Client: The target is 2-amino-4-hydroxy-6-hydroxymethyldihydropteridine pyrophosphokinase from Oceanispirochaeta, perhaps one domain of it: MNSYLGVGSNLDPKKNIKLALKELINQGFSIQKVSTHYRTEPLKHKENPSYINGIWCLNEYSGSRSSLKDILKNIETKCGRIRTDDPYSSRTLDLDIILHRDYISPDILTREFIFVPLLEIAPNLKLPGLGKLNACAAPSDRQRMQPLSDFTNELRRMIHE
The starting binder, a 63-residue minibinder, is: MKDAKTHLKLAKIIYAQLLGESKADKKFEKKLKKMENAKTDEEVIKAYKEFAKAYNELEKLLQ

Predicted complex (target, then binder):
Amino acid sequence: MNSYLGVGSNLDPKKNIKLALKELINQGFSIQKVSTHYRTEPLKHKENPSYINGIWCLNEYSGSRSSLKDILKNIETKCGRIRTDDPYSSRTLDLDIILHRDYISPDILTREFIFVPLLEIAPNLKLPGLGKLNACAAPSDRQRMQPLSDFTNELRRMIHE
Amino acid sequence: MKDAKTHLKLAKIIYAQLLGESKADKKFEKKLKKMENAKTDEEVIKAYKEFAKAYNELEKLLQ
């Protein structure tokens, strides 16, 4: 059964997202798919740098949500050690569980930077107890989301090596 | 917003998980009741966002 991670960073984001993906692979995770990654504008605090956001599909993690969350926190900390010069308002790396077993993130229905790339890689995704995501998610015009095709392709090459 | 009932249903699923993990407190019950008592779909969606915000804040505190 696949799990889905939400990925975000607004501080040296291409570097930190690549490091996170590499670390997840090095820990033995099988990454089935990587969505298009987008440059997105911050929802609040428009003085903050723009984000890069994407969704990663993991194969066959049999552990609990708590154990997965601990692993992701460790990766966030490791990537946080790769310093940026912005001490004030940046998120070096966010790795969030969007879907794992019967756990569903509350943001899956309302955040276009989550449900748009998620539906790209899992168009027929069924949510436990709720039905198909494509019947539940809000409409999106994607105006606040710019696709980063070259960066996306770089990530996709990383999961096929 | 497509379906206010789906938002309420997801909030109930999340609340049940919080109860099972002994992490639910009175504010989640209160926010869920606000959603159940809402008179319009727009009010349900607005209350859902408040529920989701509280959940995300709790998850950050438990990191």
Every structure and every binding effect discussed here is computed, not measured. The first mutant is Glu21Asp/Tyr55Asp. In the binder's helix 1, Glu21 only grazes the target's Arg65. In helix 3, Tyr55 hydrogen-bonds to the target's Arg65 and Tyr103 and packs against Tyr103 and Pro106. Does the double replacement compromise recognition of the target?

Consultant: Yes, recognition is predicted to be compromised, and by a large margin. The model no longer places the binder confidently, so no new contacts can be read. Asp55 is small and charged, probably a poor substitute for an aromatic ring beside Tyr103 and Pro106, though the mutant doesn't separate it from Asp21. The starting design remains the running best.

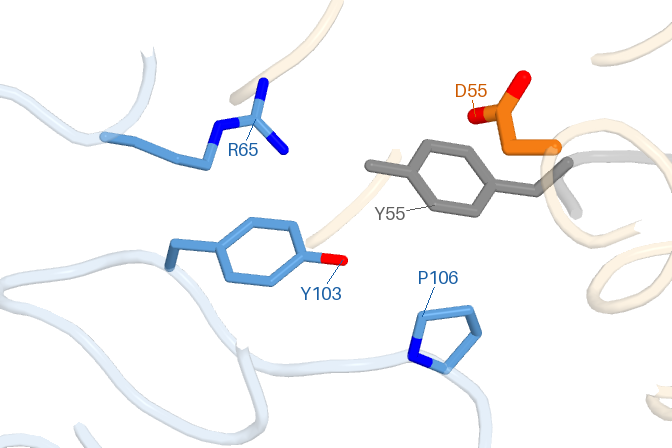
Tyr55Asp near the target's Arg65, Tyr103 and Pro106, with the old side chain in gray, the new one in orange and the target's residues in blue. Throughout, dashed lines are the polar contacts of just the one model drawn; the text counts only contacts that most of the models share.

Client: Next is His7Met/Tyr48Trp. His7, in helix 1, packs on the target's Leu109. Tyr48, in helix 3, hydrogen-bonds to the backbone of the target's Pro106 and packs on Pro106 and Thr110. Is the effect on binding increased, decreased or unchanged?

Consultant: Decreased, by a large predicted margin. Again there is no trustworthy placement to inspect. Trp48 is still aromatic but bulkier than tyrosine, so a poor fit is one possible reason; Met7 could equally be responsible. Neither replacement is kept.

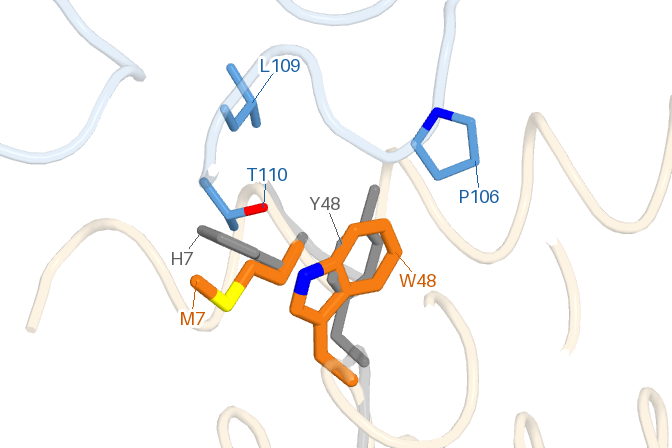
His7Met and Tyr48Trp, with the target's Pro106, Leu109 and Thr110.

Client: Now Thr6Val/Asn56His. Thr6, in helix 1, packs on the target's Leu109, Leu130 and Cys136. Asn56, in helix 3, hydrogen-bonds to the target's Asp107. Does this make the binder stickier to the target?

Consultant: Yes, stickier, by prediction, and plainly so. Val6 keeps all three of the old contacts. His56 keeps the hydrogen bond to Asp107 and also packs on Pro106 and Asp107, while the neighbouring Ala52 loses its packing on Pro106. The larger histidine ring probably offers more surface than asparagine, but the two replacements aren't tested apart. Both carry forward into the running best.

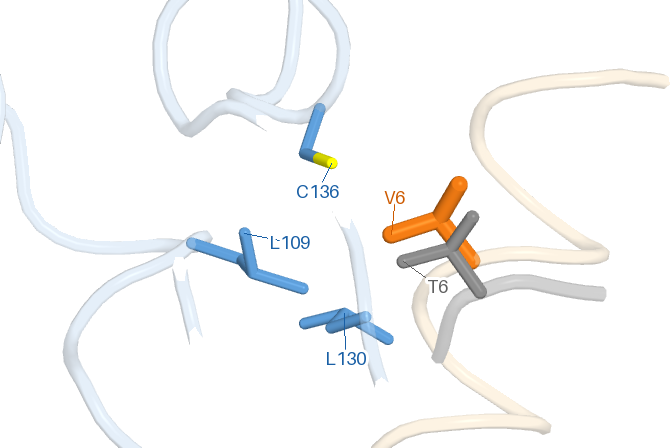
Thr6Val beside the target's Leu109, Leu130 and Cys136.

Client: On that background, take Ala52Glu/Gln63Arg. Ala52, in helix 3, now makes only slight contact with the target's Pro106 and Asp107. Gln63, in the loop at the end of the chain, packs on the target's Lys73. How would this change the interaction?

Consultant: It is predicted to weaken it greatly. On paper the contacts look richer: Glu52 hydrogen-bonds to the target's Thr110 and forms a salt bridge with Arg111, and Arg63 forms one with Asp94. But Glu52 also sits near the target's Asp107, and that repulsion between like charges may cost something. The contacts don't fully explain so large a drop. The running best stands.

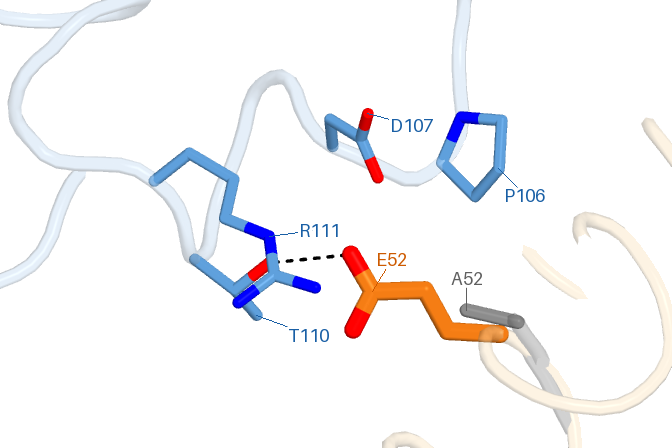
Ala52Glu with the target's Pro106, Asp107, Thr110 and Arg111.

Client: Then His7Ser/Ile13Leu/Lys49Thr. His7 packs on the target's Leu109. Ile13, also in helix 1, packs on Gly129 and Leu130. Lys49, in helix 3, has no steady contact with the target. Does this mutant improve binding?

Consultant: No, it is predicted to make binding much worse. Leu13 keeps both of isoleucine's contacts, and Thr49 touches nothing, as before. Ser7 loses Leu109, probably because it is too small to cover it. Gln17 also loses its hydrogen bond to the backbone of the target's Asp102. Which replacement does the damage is unresolved, and none is kept.

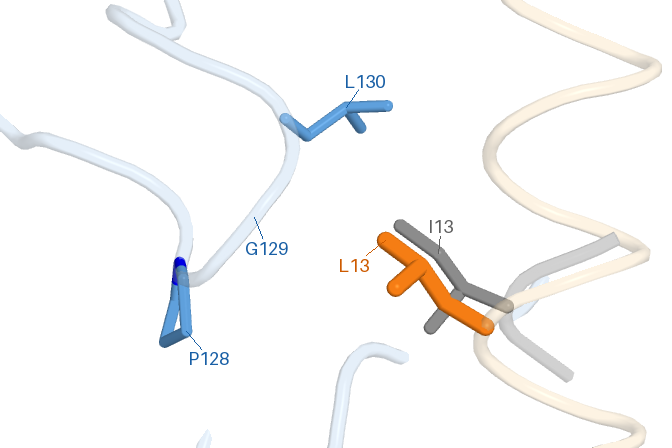
Ile13Leu with the target's Pro128, Gly129 and Leu130.

Client: What about Ile13Asn/Tyr55Asn/Lys60Arg? Ile13 packs on the target's Gly129 and Leu130, and Tyr55 on Pro106 in the running best. Lys60, in helix 3, lies near the target's Arg91, positive against positive. Is binding predicted to strengthen or weaken?

Consultant: Predicted to weaken, severely. The model finds no reliable placement, so the new side chains can't be assigned contacts. Asn13 and Asn55 both put a small polar group where a larger side chain packs, which is a likely problem, but the three replacements are not separated. The running best is unchanged.

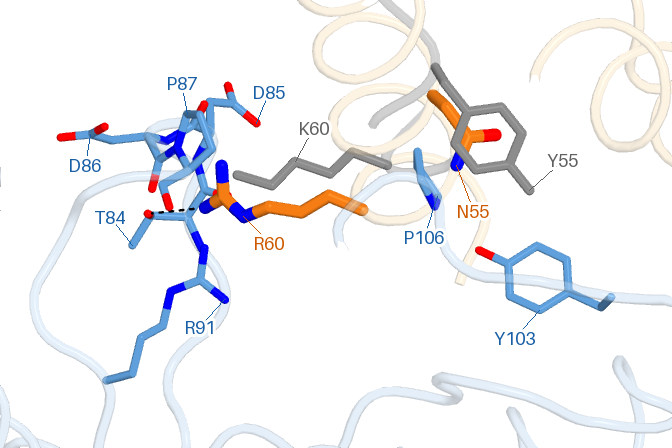
Tyr55Asn and Lys60Arg, with target residues including Arg91, Tyr103 and Pro106.

Client: Lys60Arg returns in Ser22Gly/Ala54Leu/Lys60Arg. Ser22, in a loop, and Ala54, in helix 3, have no steady contact with the target; Lys60 still sits near Arg91. Does this mutant compromise recognition?

Consultant: No, recognition is predicted to improve, plainly. Yet none of the three new side chains holds a steady target contact. Arg60 no longer sits close to Arg91, so less repulsion may help a little. Elsewhere, Gln63 packs on the target's Lys69, while Lys23 comes near Arg65, another pairing of like charges. The contacts leave most of the gain unexplained. All three replacements join the running best.

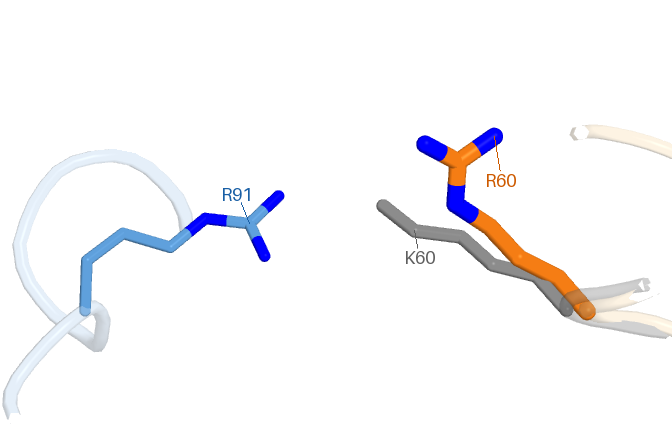
Lys60Arg near the target's Arg91.

Client: Next, Asp3Asn/Val6Pro. Asp3, in the loop before helix 1, touches nothing steadily. Val6 packs on the target's Leu109, Leu130 and Cys136. Increased, decreased or unchanged binding?

Consultant: Increased, by a plain predicted margin. Pro6 keeps only Cys136, and Asn3 still has no steady contact. Ala52 regains its packing on Pro106. The contacts don't account for the gain, since position 6 touches less of the target than before. Both replacements carry forward.

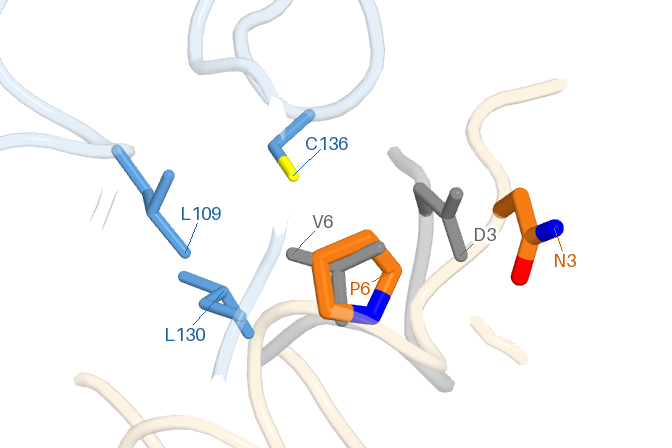
Asp3Asn and Val6Pro, with the target's Leu109, Leu130 and Cys136.

Client: Now Ala52Trp/Gln63Asp. Ala52 packs on the target's Pro106, and Gln63 only brushes Lys69 and Lys73. Is this binder stickier?

Consultant: No, it is predicted to be far less sticky. Trp52 packs on Pro106, Asp107 and Arg111 and hydrogen-bonds to Asp107. Asp63 forms a salt bridge with Lys73, and its backbone hydrogen-bonds there too. Against those gains, His56 loses its packing on Asp107, perhaps because the much larger Trp52 crowds it. Neither replacement is kept.

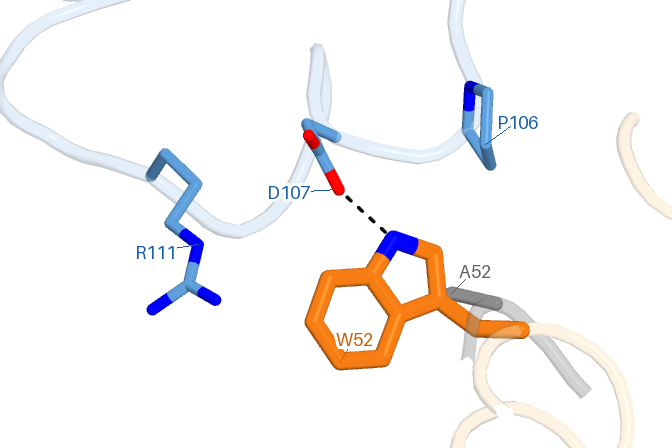
Ala52Trp with the target's Pro106, Asp107 and Arg111.

Client: Consider Lys9Asp/Leu10Tyr, both in helix 1. Lys9 hydrogen-bonds to the backbone of the target's Gly129 and packs on Leu130. Leu10 packs on Ile104, Leu109 and Leu130. How would this change the interaction?

Consultant: It is expected to weaken it greatly. Asp9 hardly meets Leu130 and loses the bond to Gly129. Tyr10 keeps leucine's contacts, adds Pro106 and hydrogen-bonds to the backbone of Ile104. Meanwhile Ile14 loses Pro106 and Gln17 loses its bond to Asp102. The larger Tyr10 may be disturbing its neighbours, but Asp9 could share the blame. The running best stands.

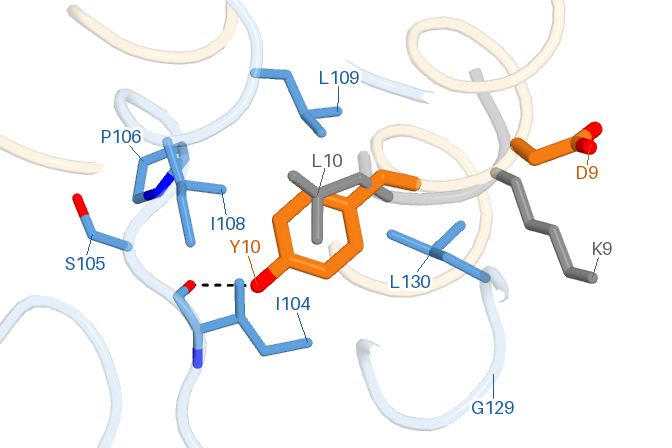
Lys9Asp and Leu10Tyr, with target residues including Ile104, Leu109, Gly129 and Leu130.

Client: Leu10 changes again in Leu10Gln/Gln63Gly. Leu10 packs on the target's Ile104, Leu109 and Leu130; Gln63 just reaches Lys69 and Lys73. Does this improve binding?

Consultant: No, the prediction is much worse binding. Gln10 still packs on Leu109 and Leu130 and hydrogen-bonds to the backbone of the target's Ser105, but it loses Ile104. Gly63 makes a hydrogen bond to Lys73 through its own backbone. A polar side chain probably suits this greasy patch poorly, although Gly63 isn't ruled out. Neither is adopted.

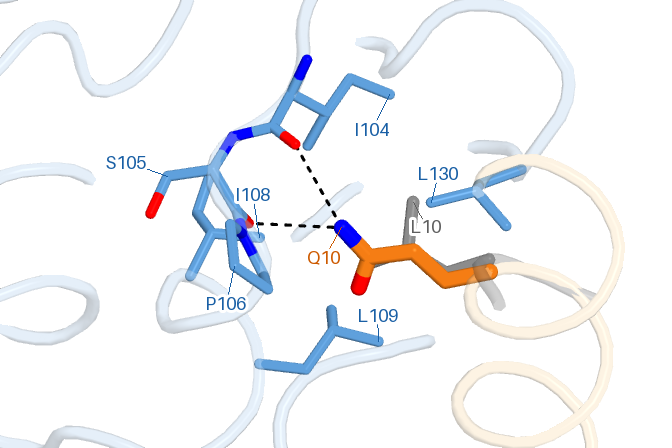
Leu10Gln with target residues including Ile104, Leu109 and Leu130.

Client: Then Lys9Ser/Tyr55Phe. Lys9 bonds to Gly129's backbone and packs on Leu130. Tyr55 hydrogen-bonds to the target's Arg65 and packs on Tyr103 and Pro106. Stronger or weaker?

Consultant: Neither; predicted binding stays about the same. Ser9 makes only marginal contact with Leu130 and loses the bond to Gly129. Phe55 gives up the bond to Arg65 but keeps its packing on Tyr103 and Pro106, and that retained aromatic surface may be why little changes. Opposing effects could also cancel. With no gain, the running best keeps Lys9 and Tyr55.

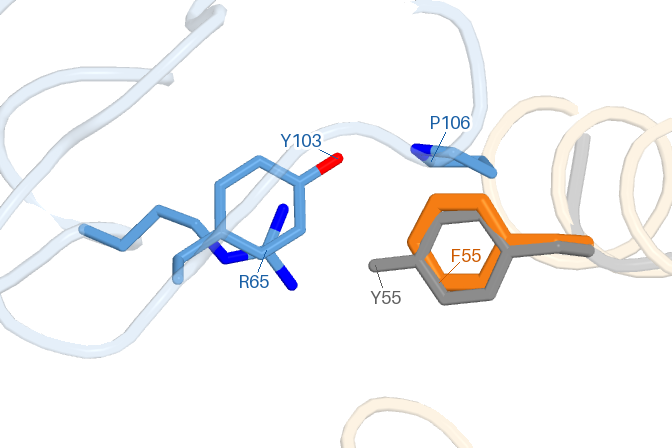
Tyr55Phe with the target's Arg65, Tyr103 and Pro106.

Client: Next is Ile14Leu/Tyr48Asn. Ile14, in helix 1, packs on the target's Pro106. Tyr48 packs on Pro106 and Thr110 and hydrogen-bonds to Pro106's backbone. Is recognition compromised?

Consultant: Yes, it is predicted to be plainly compromised. Leu14 keeps Pro106 and adds Tyr103. Asn48 loses the hydrogen bond and retains only faint contact with Pro106 and Thr110, probably because it is smaller and has no ring. That makes Asn48 the likelier culprit, not a proven one. Both are dropped.

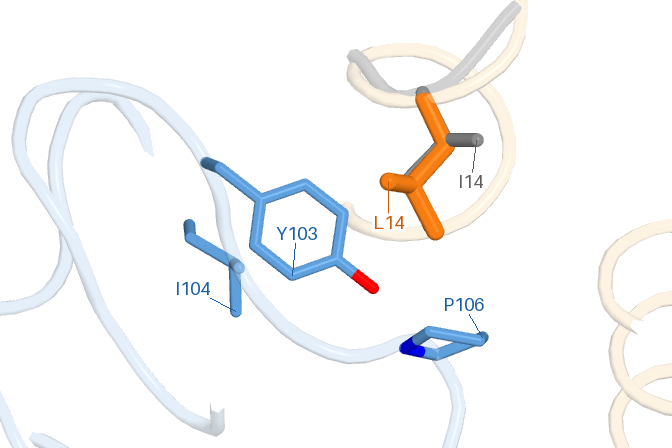
Ile14Leu with the target's Tyr103, Ile104 and Pro106.

Client: Now Lys34Glu/Ala52Val/His56Lys. Lys34, in helix 2, has no steady contact. Ala52 packs on the target's Pro106. His56 packs on Pro106 and Asp107 and hydrogen-bonds to Asp107. How do you classify the effect?

Consultant: Decreased, plainly, by prediction. Glu34 still touches nothing, and Val52 still packs on Pro106. Lys56 swaps histidine's contacts for a salt bridge with Asp107, and it lies near the target's Arg111, where like charges probably repel. The replacements aren't separated, and the running best stays put.

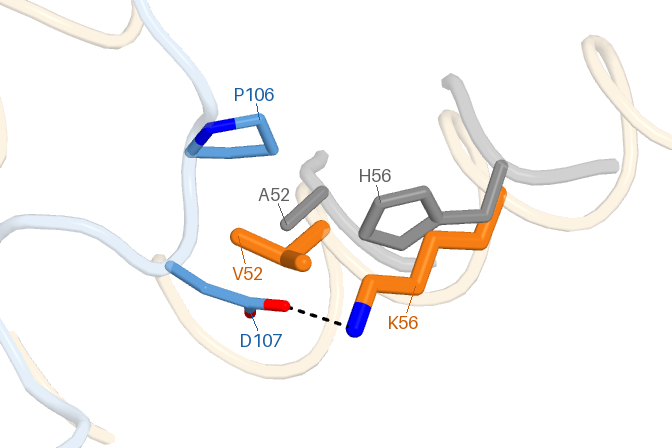
Ala52Val and His56Lys, with the target's Pro106 and Asp107.

Client: Take Leu10Ile/Ile13Asp. Leu10 packs on the target's Ile104, Leu109 and Leu130, while Ile13 now packs on Gly129 alone. Stickier?

Consultant: No, plainly less sticky in the prediction. Ile10 keeps all three of leucine's contacts. Asp13 has no steady contact, Lys9 packs on Gly129 instead, and Gln17 loses its bond to Asp102's backbone. A charged group probably fits badly where isoleucine packs, so suspicion falls on Asp13, without clearing Ile10. Neither is kept.

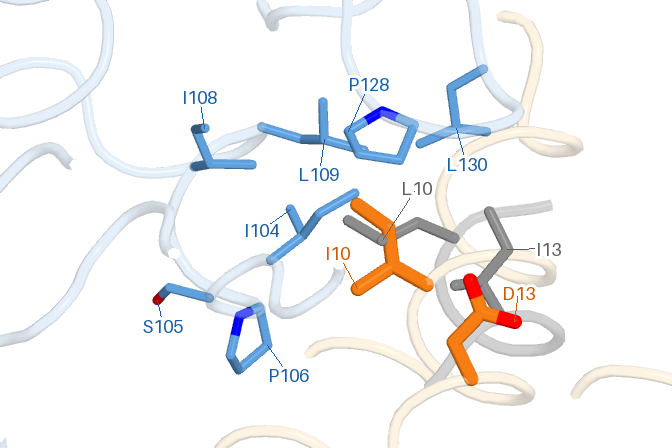
Leu10Ile and Ile13Asp, with target residues including Ile104, Leu109 and Leu130.

Client: And Leu10Phe/Gln17Arg? Leu10 has the same three contacts, and Gln17, further along helix 1, hydrogen-bonds to the backbone of the target's Asp102. How would the interaction change?

Consultant: It is predicted to weaken greatly. Phe10 keeps leucine's contacts and adds Pro106, but Ile13 loses Gly129 and Ile14 loses Pro106. Arg17 finds no steady contact. New contacts appear elsewhere: His7 bonds to Leu109's backbone, Tyr48 packs on Leu109 and Ile45 on Ser140. The bulkier Phe10 may shift its neighbours, but the lost Gln17 bond could matter as much. The running best is unchanged.

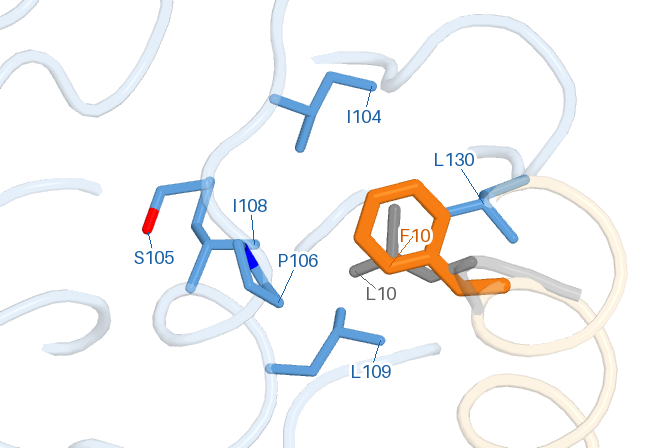
Leu10Phe with target residues including Ile104, Pro106, Leu109 and Leu130.

Client: What of Ile13Thr/Tyr55Leu? Ile13 packs on the target's Gly129; Tyr55 hydrogen-bonds to Arg65 and packs on Tyr103 and Pro106. Does binding improve?

Consultant: No, it is predicted to become much worse. Thr13 has no steady contact. Leu55 holds only Pro106, and His56 loses its packing on Asp107. Leucine is greasy but has no aromatic ring, which may be why it can't replace tyrosine; Thr13 may contribute too. Neither is adopted.

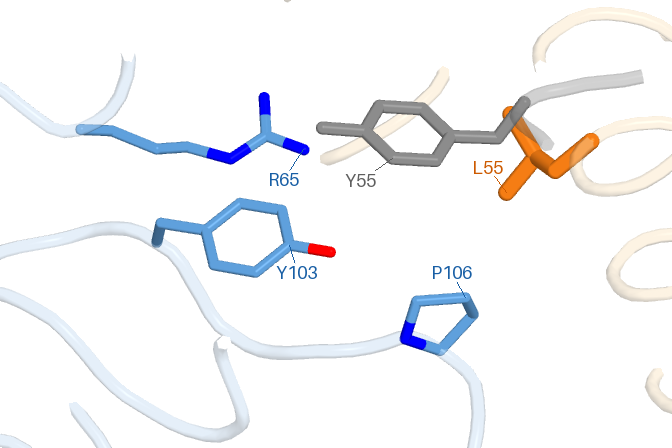
Tyr55Leu with the target's Arg65, Tyr103 and Pro106.

Client: Which design finishes as the overall best?

Consultant: The one carrying Asp3Asn, Thr6Pro, Ser22Gly, Ala54Leu, Asn56His and Lys60Arg, which is predicted to bind far better than the start. Its sequence is: MKNAKPHLKLAKIIYAQLLGEGKADKKFEKKLKKMENAKTDEEVIKAYKEFAKLYHELERLLQ

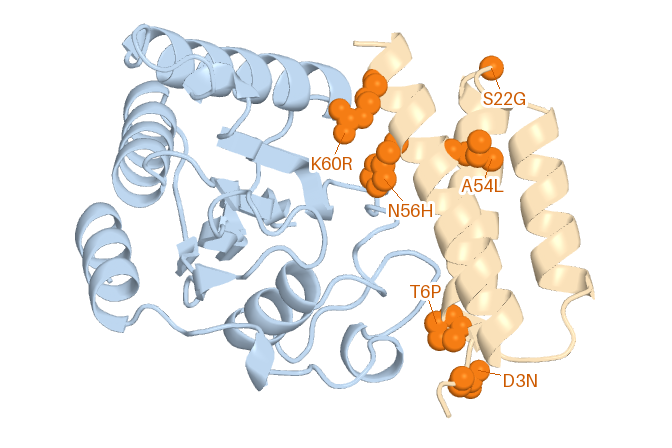
The whole final complex, with the target in pale blue, the binder in pale orange and the side chains that differ from the start as orange spheres.

Client: So what does this target want from a binder?

Consultant: The predictions favor two helices gripping the target's loops. In helix 1, Leu10 covers Ile104, Leu109 and Leu130; glutamine, tyrosine, phenylalanine and isoleucine there all appear in weaker mutants, always with a partner. Position 13 favors isoleucine, since polar or charged substitutes lose Gly129 wherever contacts can be read. Gln17 is worth keeping for its bond to Asp102's backbone.

In helix 3, position 55 wants an aromatic ring against Tyr103 and Pro106: phenylalanine roughly holds level, while aspartate, asparagine and leucine all sit in much weaker mutants. Tyr48 looks best left alone, and position 52 best kept small. His56 suits Asp107 and Pro106 better than lysine appears to. Glu59, never varied, forms a salt bridge with Arg65 that seems sensible to keep.

Avoid bulk that disturbs neighbouring contacts, polar groups in the greasy patch, and like charges face to face. Extra contacts alone are no guarantee: several mutants gain them and still fall behind. Because every mutant combines replacements, these are leanings, not proofs, and the gains that came with positions 3, 6, 22, 54 and 60 remain largely unexplained.